Mutational analysis of a minibinder against a Streptomyces AcrR-family regulator

The target is a DNA-binding transcriptional regulator of the AcrR family from Streptomyces.

Target sequence: MGRDITGPGVRESRRLRTRHELLHYGLALFEDQGYGGTTIGDIARRAGVSERTFFRYFASKEELVLQPLQELTELFLAEAERRPAHEPPLTALHEAGRRVMERAAEGPLETLLASLRLICAEPELRAAQLVRHAEGHQRLATVLARRERTGPGDLRPGLLVGAYAMASILATQSWNRHSDGSLAALLRCTDDHLRQMPAALAGHWAG

Starting binder sequence: MTKEELKEAIIEFLEALKEVLKELKDEGDDEYEVVVEYFVLQVIELYEYAEKADDENVDNIEEALEFLKKLYEAIFKN

Structure prediction before any mutation:
């Protein structure tokens, strides 16, 4: 009778730990010995798992590096949609970003910061992130258009998302080059770049 | 402006961005290179909208172009 202590919840917890360990060791190795100089075998060995196990969690080295930012993007999309309907679009994006960063600070912050450093430093990761920005752009613009009830020909949602994305890219590059690499510095760089955006970033769309 | 004038203006801005990108690559200034590449993608998308535009939408696309130019100035000119 007395079975089973390995229910779905226990297996799910072990899967989450293994995924986090692969992410942690993979990002650490990339920063230690270089992105191009690190193999999937190196990561698997450091994590104490097989390459087959690695591929259960990540399709590639690139996917591993981009995972923390991709997760942040999904949270950001969900938070932006949930913001109070009366918030102007720029305010909604700004508050969504703050909320998502608060949640990131409660989790494995070091993997997010390492991911951002690697993306800033490696040309192929910068290119891969640019593609991801473009894909996420349409999704976020759709969220804003729904919130603001704009019609199909209204270009304002896409323009605002584009401007926000550019400010974020520039802030992350500045943070990587000109700061102590802390989350607080990233938030300040982001706020500074948003503040310097033209009045269009701060405007209402009732016009 | 006319649809054709709008398309010409978009291409003019795109060509200016391509010149900036060449300069950044030649100088090894990769900090801003990614931002300019993102501008290029957005301007290309705007051109695609302009190709498909009805006369009713030309003004909206012109406003979008002006927005992108002002954003460029805010980022790259002090």

All structures and binding effects described here are computed predictions, not experimental findings.

1. F39L changes a residue in binder helix 2 that rests against target M166. The variant's predicted affinity rises far above that of the starting design. Leucine keeps the M166 contact, while binder Y38, F67 and A74 gain contacts with target I169, P198 and M197, respectively. The smaller hydrophobic side chain may let helices 2 and 3 settle more snugly. This variant becomes the parent, the design in which further mutations are made.

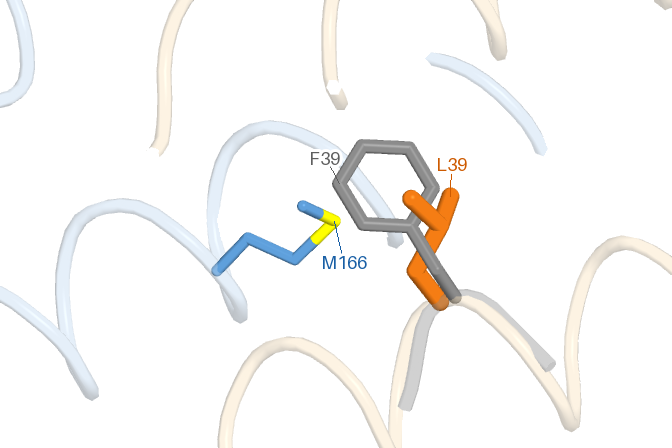
F39L beside target M166, with the old side chain in gray, the new one in orange and the target residue in blue. These views use one predicted model apiece and draw its polar contacts as dashes; the text counts only contacts that most of the models share.

2. D30E, V34A and L39Y are made together. In the parent, loop residue D30 forms a salt bridge with target R126, V34 contacts target R126 and I169, and L39 contacts target M166. The variant shows greatly reduced binding in the prediction. E30 loses the salt bridge and A34 no longer reaches I169. Y39 still meets M166 but restores aromatic bulk, so any of the three mutations could contribute.

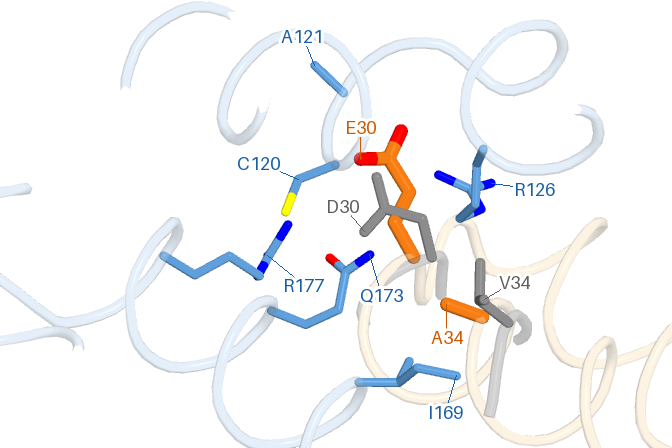
V34A and D30E near target R126, I169, Q173 and R177.

3. I61E, F67L and L68Y alter binder helix 3. I61 grazes target L155, F67 lies among target L159, A163, P198, A200 and L201, and L68 also touches L159. This variant is predicted to be a far weaker binder than the parent. It cannot be placed reliably on the target, so its contacts are unknown. Disruption of this hydrophobic patch is plausible, but no single mutation can be blamed.

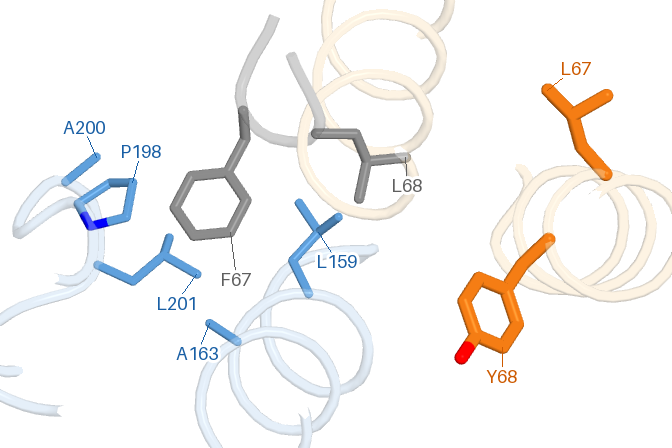
F67L and L68Y overlaid on the parent's pose, with target L159, A163, P198, A200 and L201.

4. V35I enlarges a helix 2 residue that contacts target M166 and L170. Much weaker binding is computed for this variant. Isoleucine additionally reaches target I169, but binder F67 and L71 both lose contact with target P198. The extra bulk probably acts as a wedge that displaces helix 3.

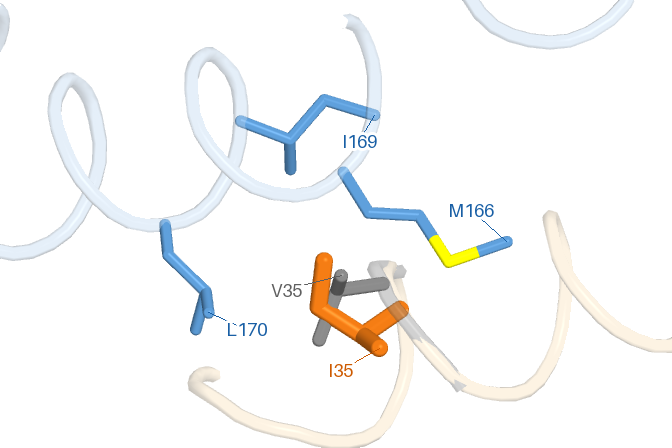
V35I with target M166, I169 and L170.

5. D30F replaces the loop aspartate that pairs with target R126. The variant's predicted affinity sinks below the parent's. Phenylalanine lies against R126 but cannot complement its charge, and binder Y38 loses target I169. The salt bridge appears useful in this parent.

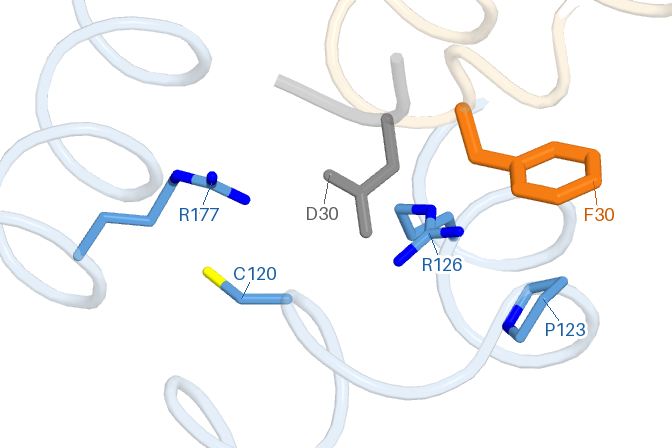
D30F with target C120, P123, R126 and R177.

6. E31W, V34Q and Y38V are combined. E31 touches target R177, and V34 touches target R126 and I169. Y38 spans target L130, H133, G162, A165, M166 and I169 and hydrogen-bonds to H137. The variant shows reduced binding in the model. W31 and Q34 find additional partners, but V38 retains only G162 and M166. Losing the tyrosine's reach and hydroxyl is a likely cost, although it is not tested alone.

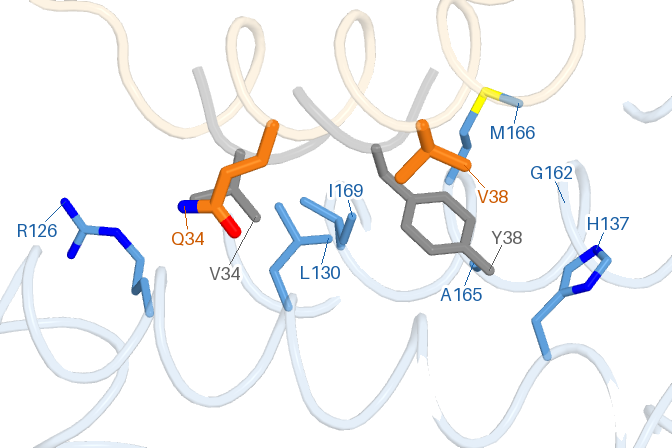
Y38V and V34Q with target R126, L130, H137, G162, M166 and I169.

7. V35G removes the binder side chain that meets target M166 and L170. The variant is expected to be about as effective a binder as the parent, which is retained. Glycine only brushes that surface, and binder Y32 loses L170. Relief of crowding may offset the lost packing.

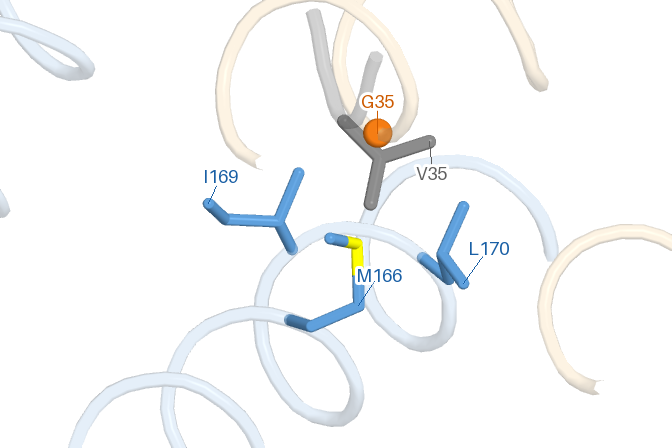
V35G with target M166, I169 and L170.

8. K70W replaces a helix 3 lysine that lies against target P198. The computation gives much weaker binding. No dependable binding geometry emerges, so contacts cannot explain the result. A rigid indole may not fit where the flexible lysine does.

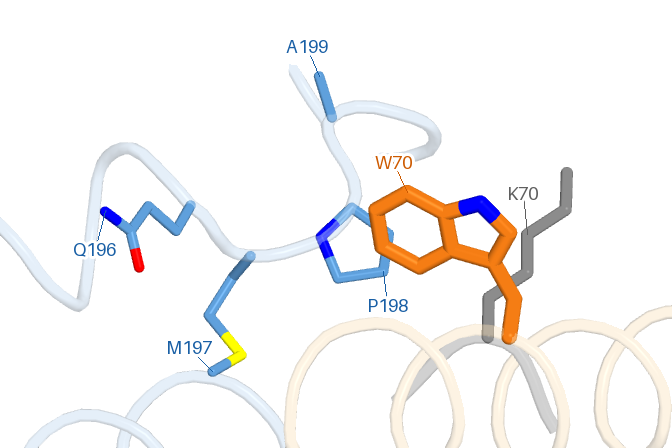
K70W overlaid on the parent's pose, with target Q196, M197, P198 and A199.

9. V35A shortens the binder side chain that meets target M166 and L170. The variant's predicted affinity rises above the parent's. Alanine keeps the L170 contact, and binder V34 gains target L130. Taken with the isoleucine and glycine variants, this suggests that a methyl group supplies packing without crowding. Alanine also generally favors helices. V35A is carried forward.

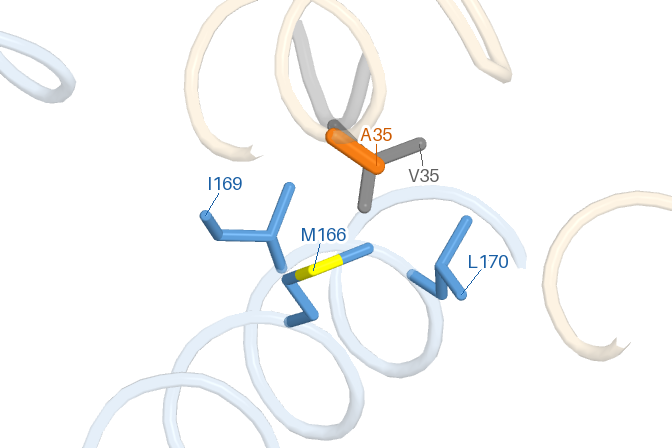
V35A with target M166, I169 and L170.

10. E37Q neutralizes a helix 2 glutamate that touches target L130. The variant shows essentially unchanged binding in the prediction and is not kept. Glutamine preserves the contact, which probably depends on the side chain's aliphatic portion more than on its charge.

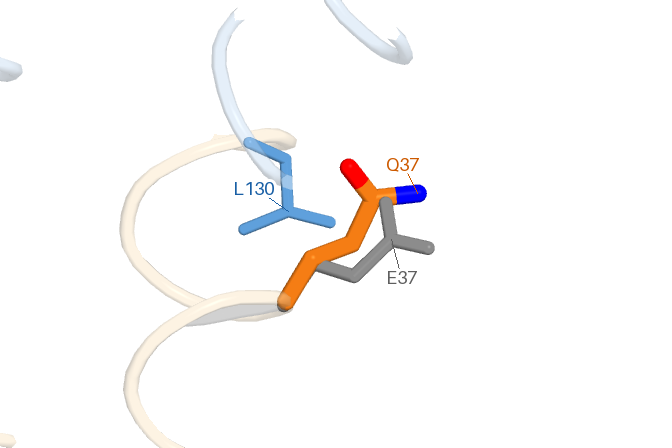
E37Q beside target L130.

11. L39F returns phenylalanine to the binder position facing target M166. The variant is predicted to be a far weaker binder than the parent. The M166 contact persists, but binder V34 loses target L130, and binder Q42 loses target H137 and G162. As the first variant suggests, the ring seems to keep its neighbors from seating well.

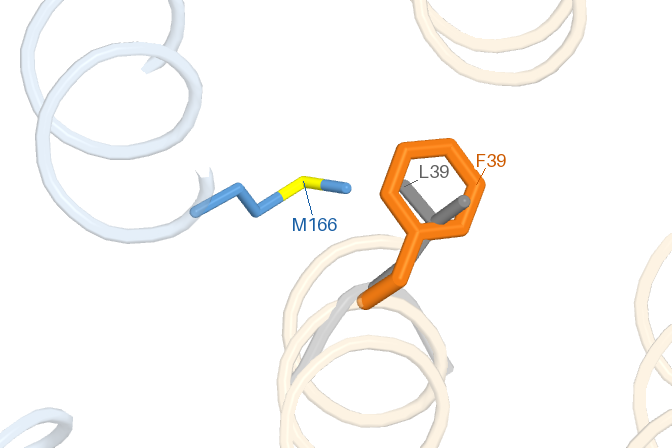
L39F beside target M166.

12. A35I, I75V and K77G are introduced together. A35 contacts target L170, I75 in helix 3 contacts target M166 and L170, and loop residue K77 skims target Q196. Much weaker binding is computed for the combination. I35 adds M166 and target I169, while V75 loses M166 and binder Y38 loses I169. Crowding at position 35 would agree with V35I, though the other mutations may add to the loss.

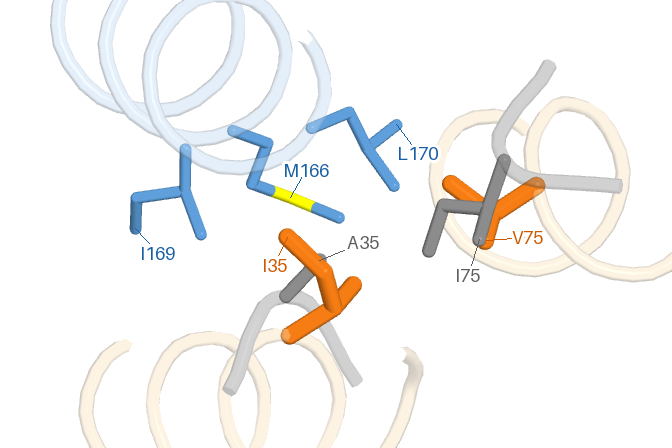
A35I and I75V with target M166, I169 and L170.

13. A64L enlarges a helix 3 residue that sits against target L159. The variant's modelled affinity sinks far below the parent's. Its placement on the target is too uncertain to assign contacts. There may be too little room for leucine here.

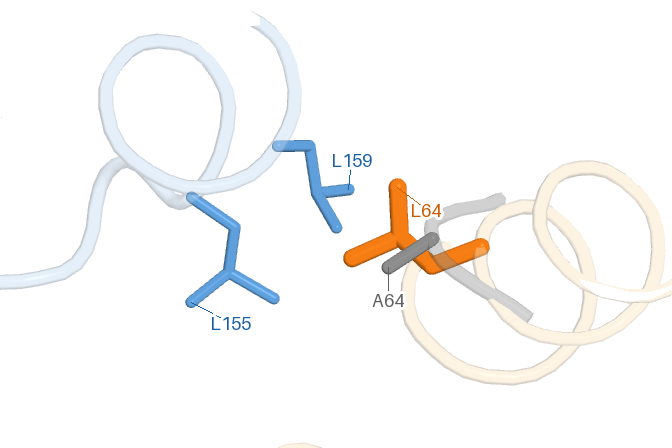
A64L with target L155 and L159.

14. E33N, Y38L and K77E are combined. E33 and K77 lightly touch target R126 and Q196, respectively, while Y38 makes its broad contact and its hydrogen bond to target H137. The variant shows reduced predicted binding. N33 has no stable partner and E77 remains peripheral. L38 keeps target L130, A165 and M166 but loses the rest, including the hydrogen bond. This again points to the tyrosine without isolating it.

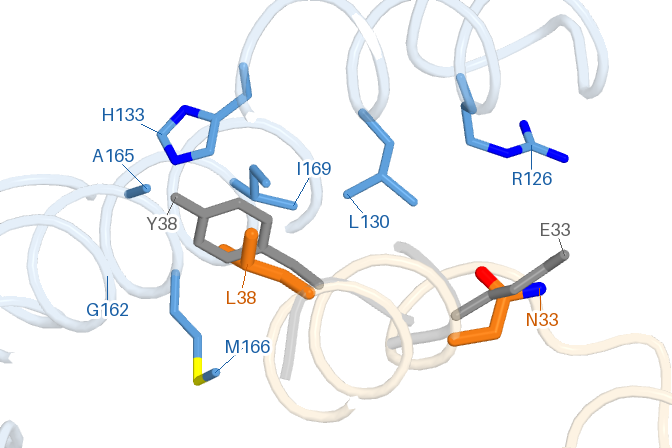
Y38L and E33N with target R126, L130, H133, A165, M166 and I169.

15. V34P, L41W and N60Q are made together. In helix 2, V34 contacts target R126, L130 and I169, and L41 contacts L130. N60 in helix 3 grazes target G153 and L155. The variant is predicted to be a stronger binder than the parent. P34 meets target Q173, W41 lies against target A134 and H137, and Q60 hydrogen-bonds to the backbone of G153 and L155. Binder D30 gives up R126 and gains a backbone hydrogen bond to Q173. Proline may suit the start of the helix and tryptophan may add useful surface, but their contributions are not separated. All three mutations are carried forward.

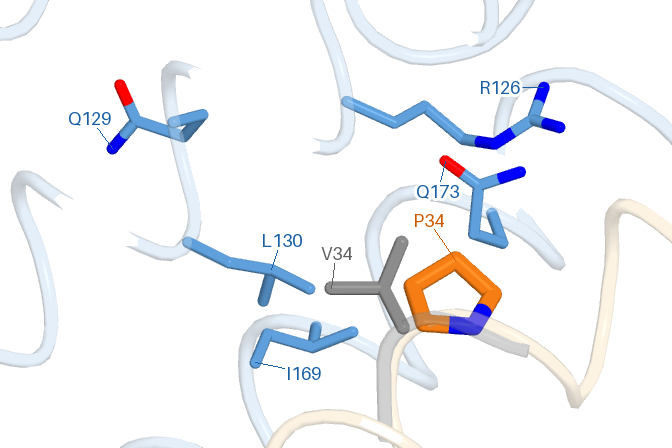
V34P with target R126, Q129, L130, I169 and Q173.

16. W41D replaces the binder tryptophan that covers target A134 and H137. The computed result is much weaker binding. Aspartate makes no lasting contact, and binder Q42 loses target G162. A short, charged side chain probably cannot replace the ring's packing. This comparison does not establish whether tryptophan improves on the original leucine.

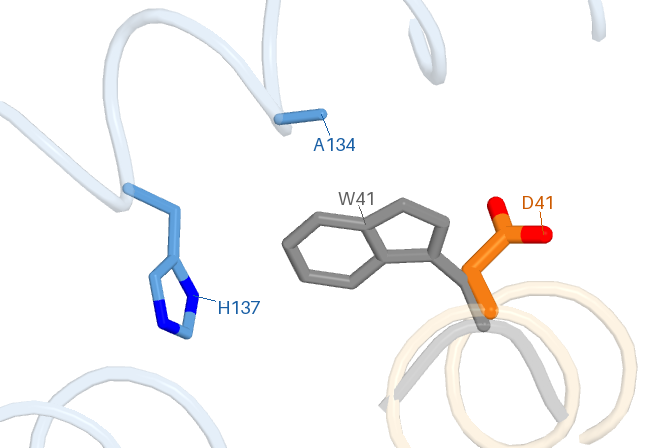
W41D with target A134 and H137.

17. Q60N reverts the binder glutamine that hydrogen-bonds to the backbone of target G153 and L155. The variant's predicted affinity stays about level with the parent's, and Q60 is retained. Asparagine loses those bonds and scarcely reaches the target loop. The bonds therefore seem to add little, and the gain in variant 15 probably comes from V34P, L41W or both.

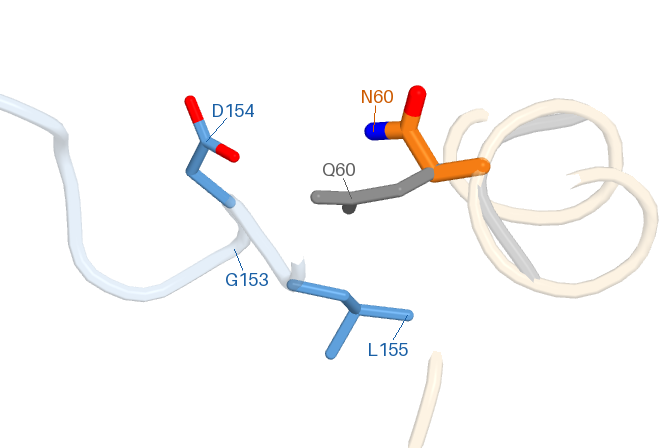
Q60N with target G153, D154 and L155.

18. D30Y replaces the loop aspartate, which in this parent has a salt bridge with target R177 and a backbone hydrogen bond to target Q173. Essentially unaltered binding is computed, and the parent is kept. Tyrosine trades both interactions for packing against target R126. The contrast with D30F may arise because this parent has no D30 salt bridge with R126 to lose.

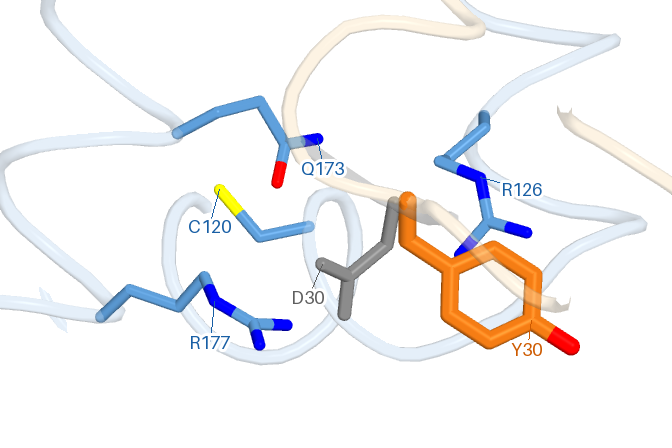
D30Y with target C120, R126, Q173 and R177.

The best design is variant 15, which carries V34P, V35A, F39L, L41W and N60Q. It is predicted to bind far better than the starting design, and its interface is modelled with confidence.

Final binder sequence: MTKEELKEAIIEFLEALKEVLKELKDEGDDEYEPAVEYLVWQVIELYEYAEKADDENVDQIEEALEFLKKLYEAIFKN

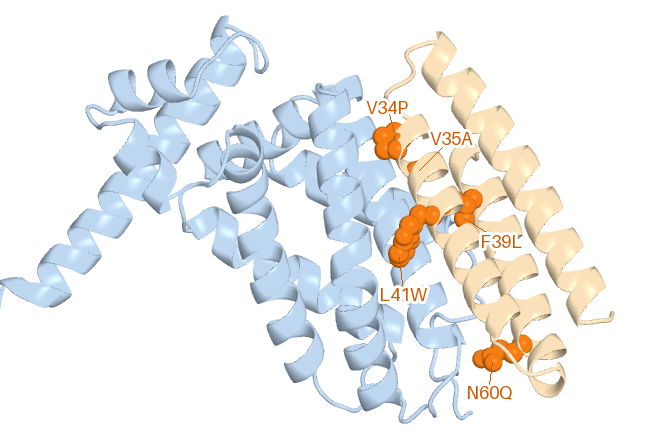
The final complex, with the target in pale blue, the binder in pale orange and the side chains that differ from the start as orange spheres.

The predictions favor a closely fitted hydrophobic face over target L159, A163, M166 and L170. On binder helix 2, this means alanine at 35 and leucine at 39. Aromatic side chains appear better suited to the region around target H137, with tyrosine at 38 and tryptophan at 41, although the evidence comes largely from combined mutations. Proline is accommodated at 34. On helix 3, the favored design keeps the small A64, the flexible K70 and the hydrophobic F67, L68, L71 and I75, extending the interface to target P198 and L201.

At the edge, acidic binder residues 30, 31 and 33 pair with target R177 and R126, although the value of D30 seems to depend on its surroundings. Binder positions 37 and 60 tolerate conservative changes. The predictions disfavor isoleucine at 35, phenylalanine at 39, aspartate at 41, leucine at 64 and tryptophan at 70. An added local contact is of little predicted use when it costs packing elsewhere in the interface.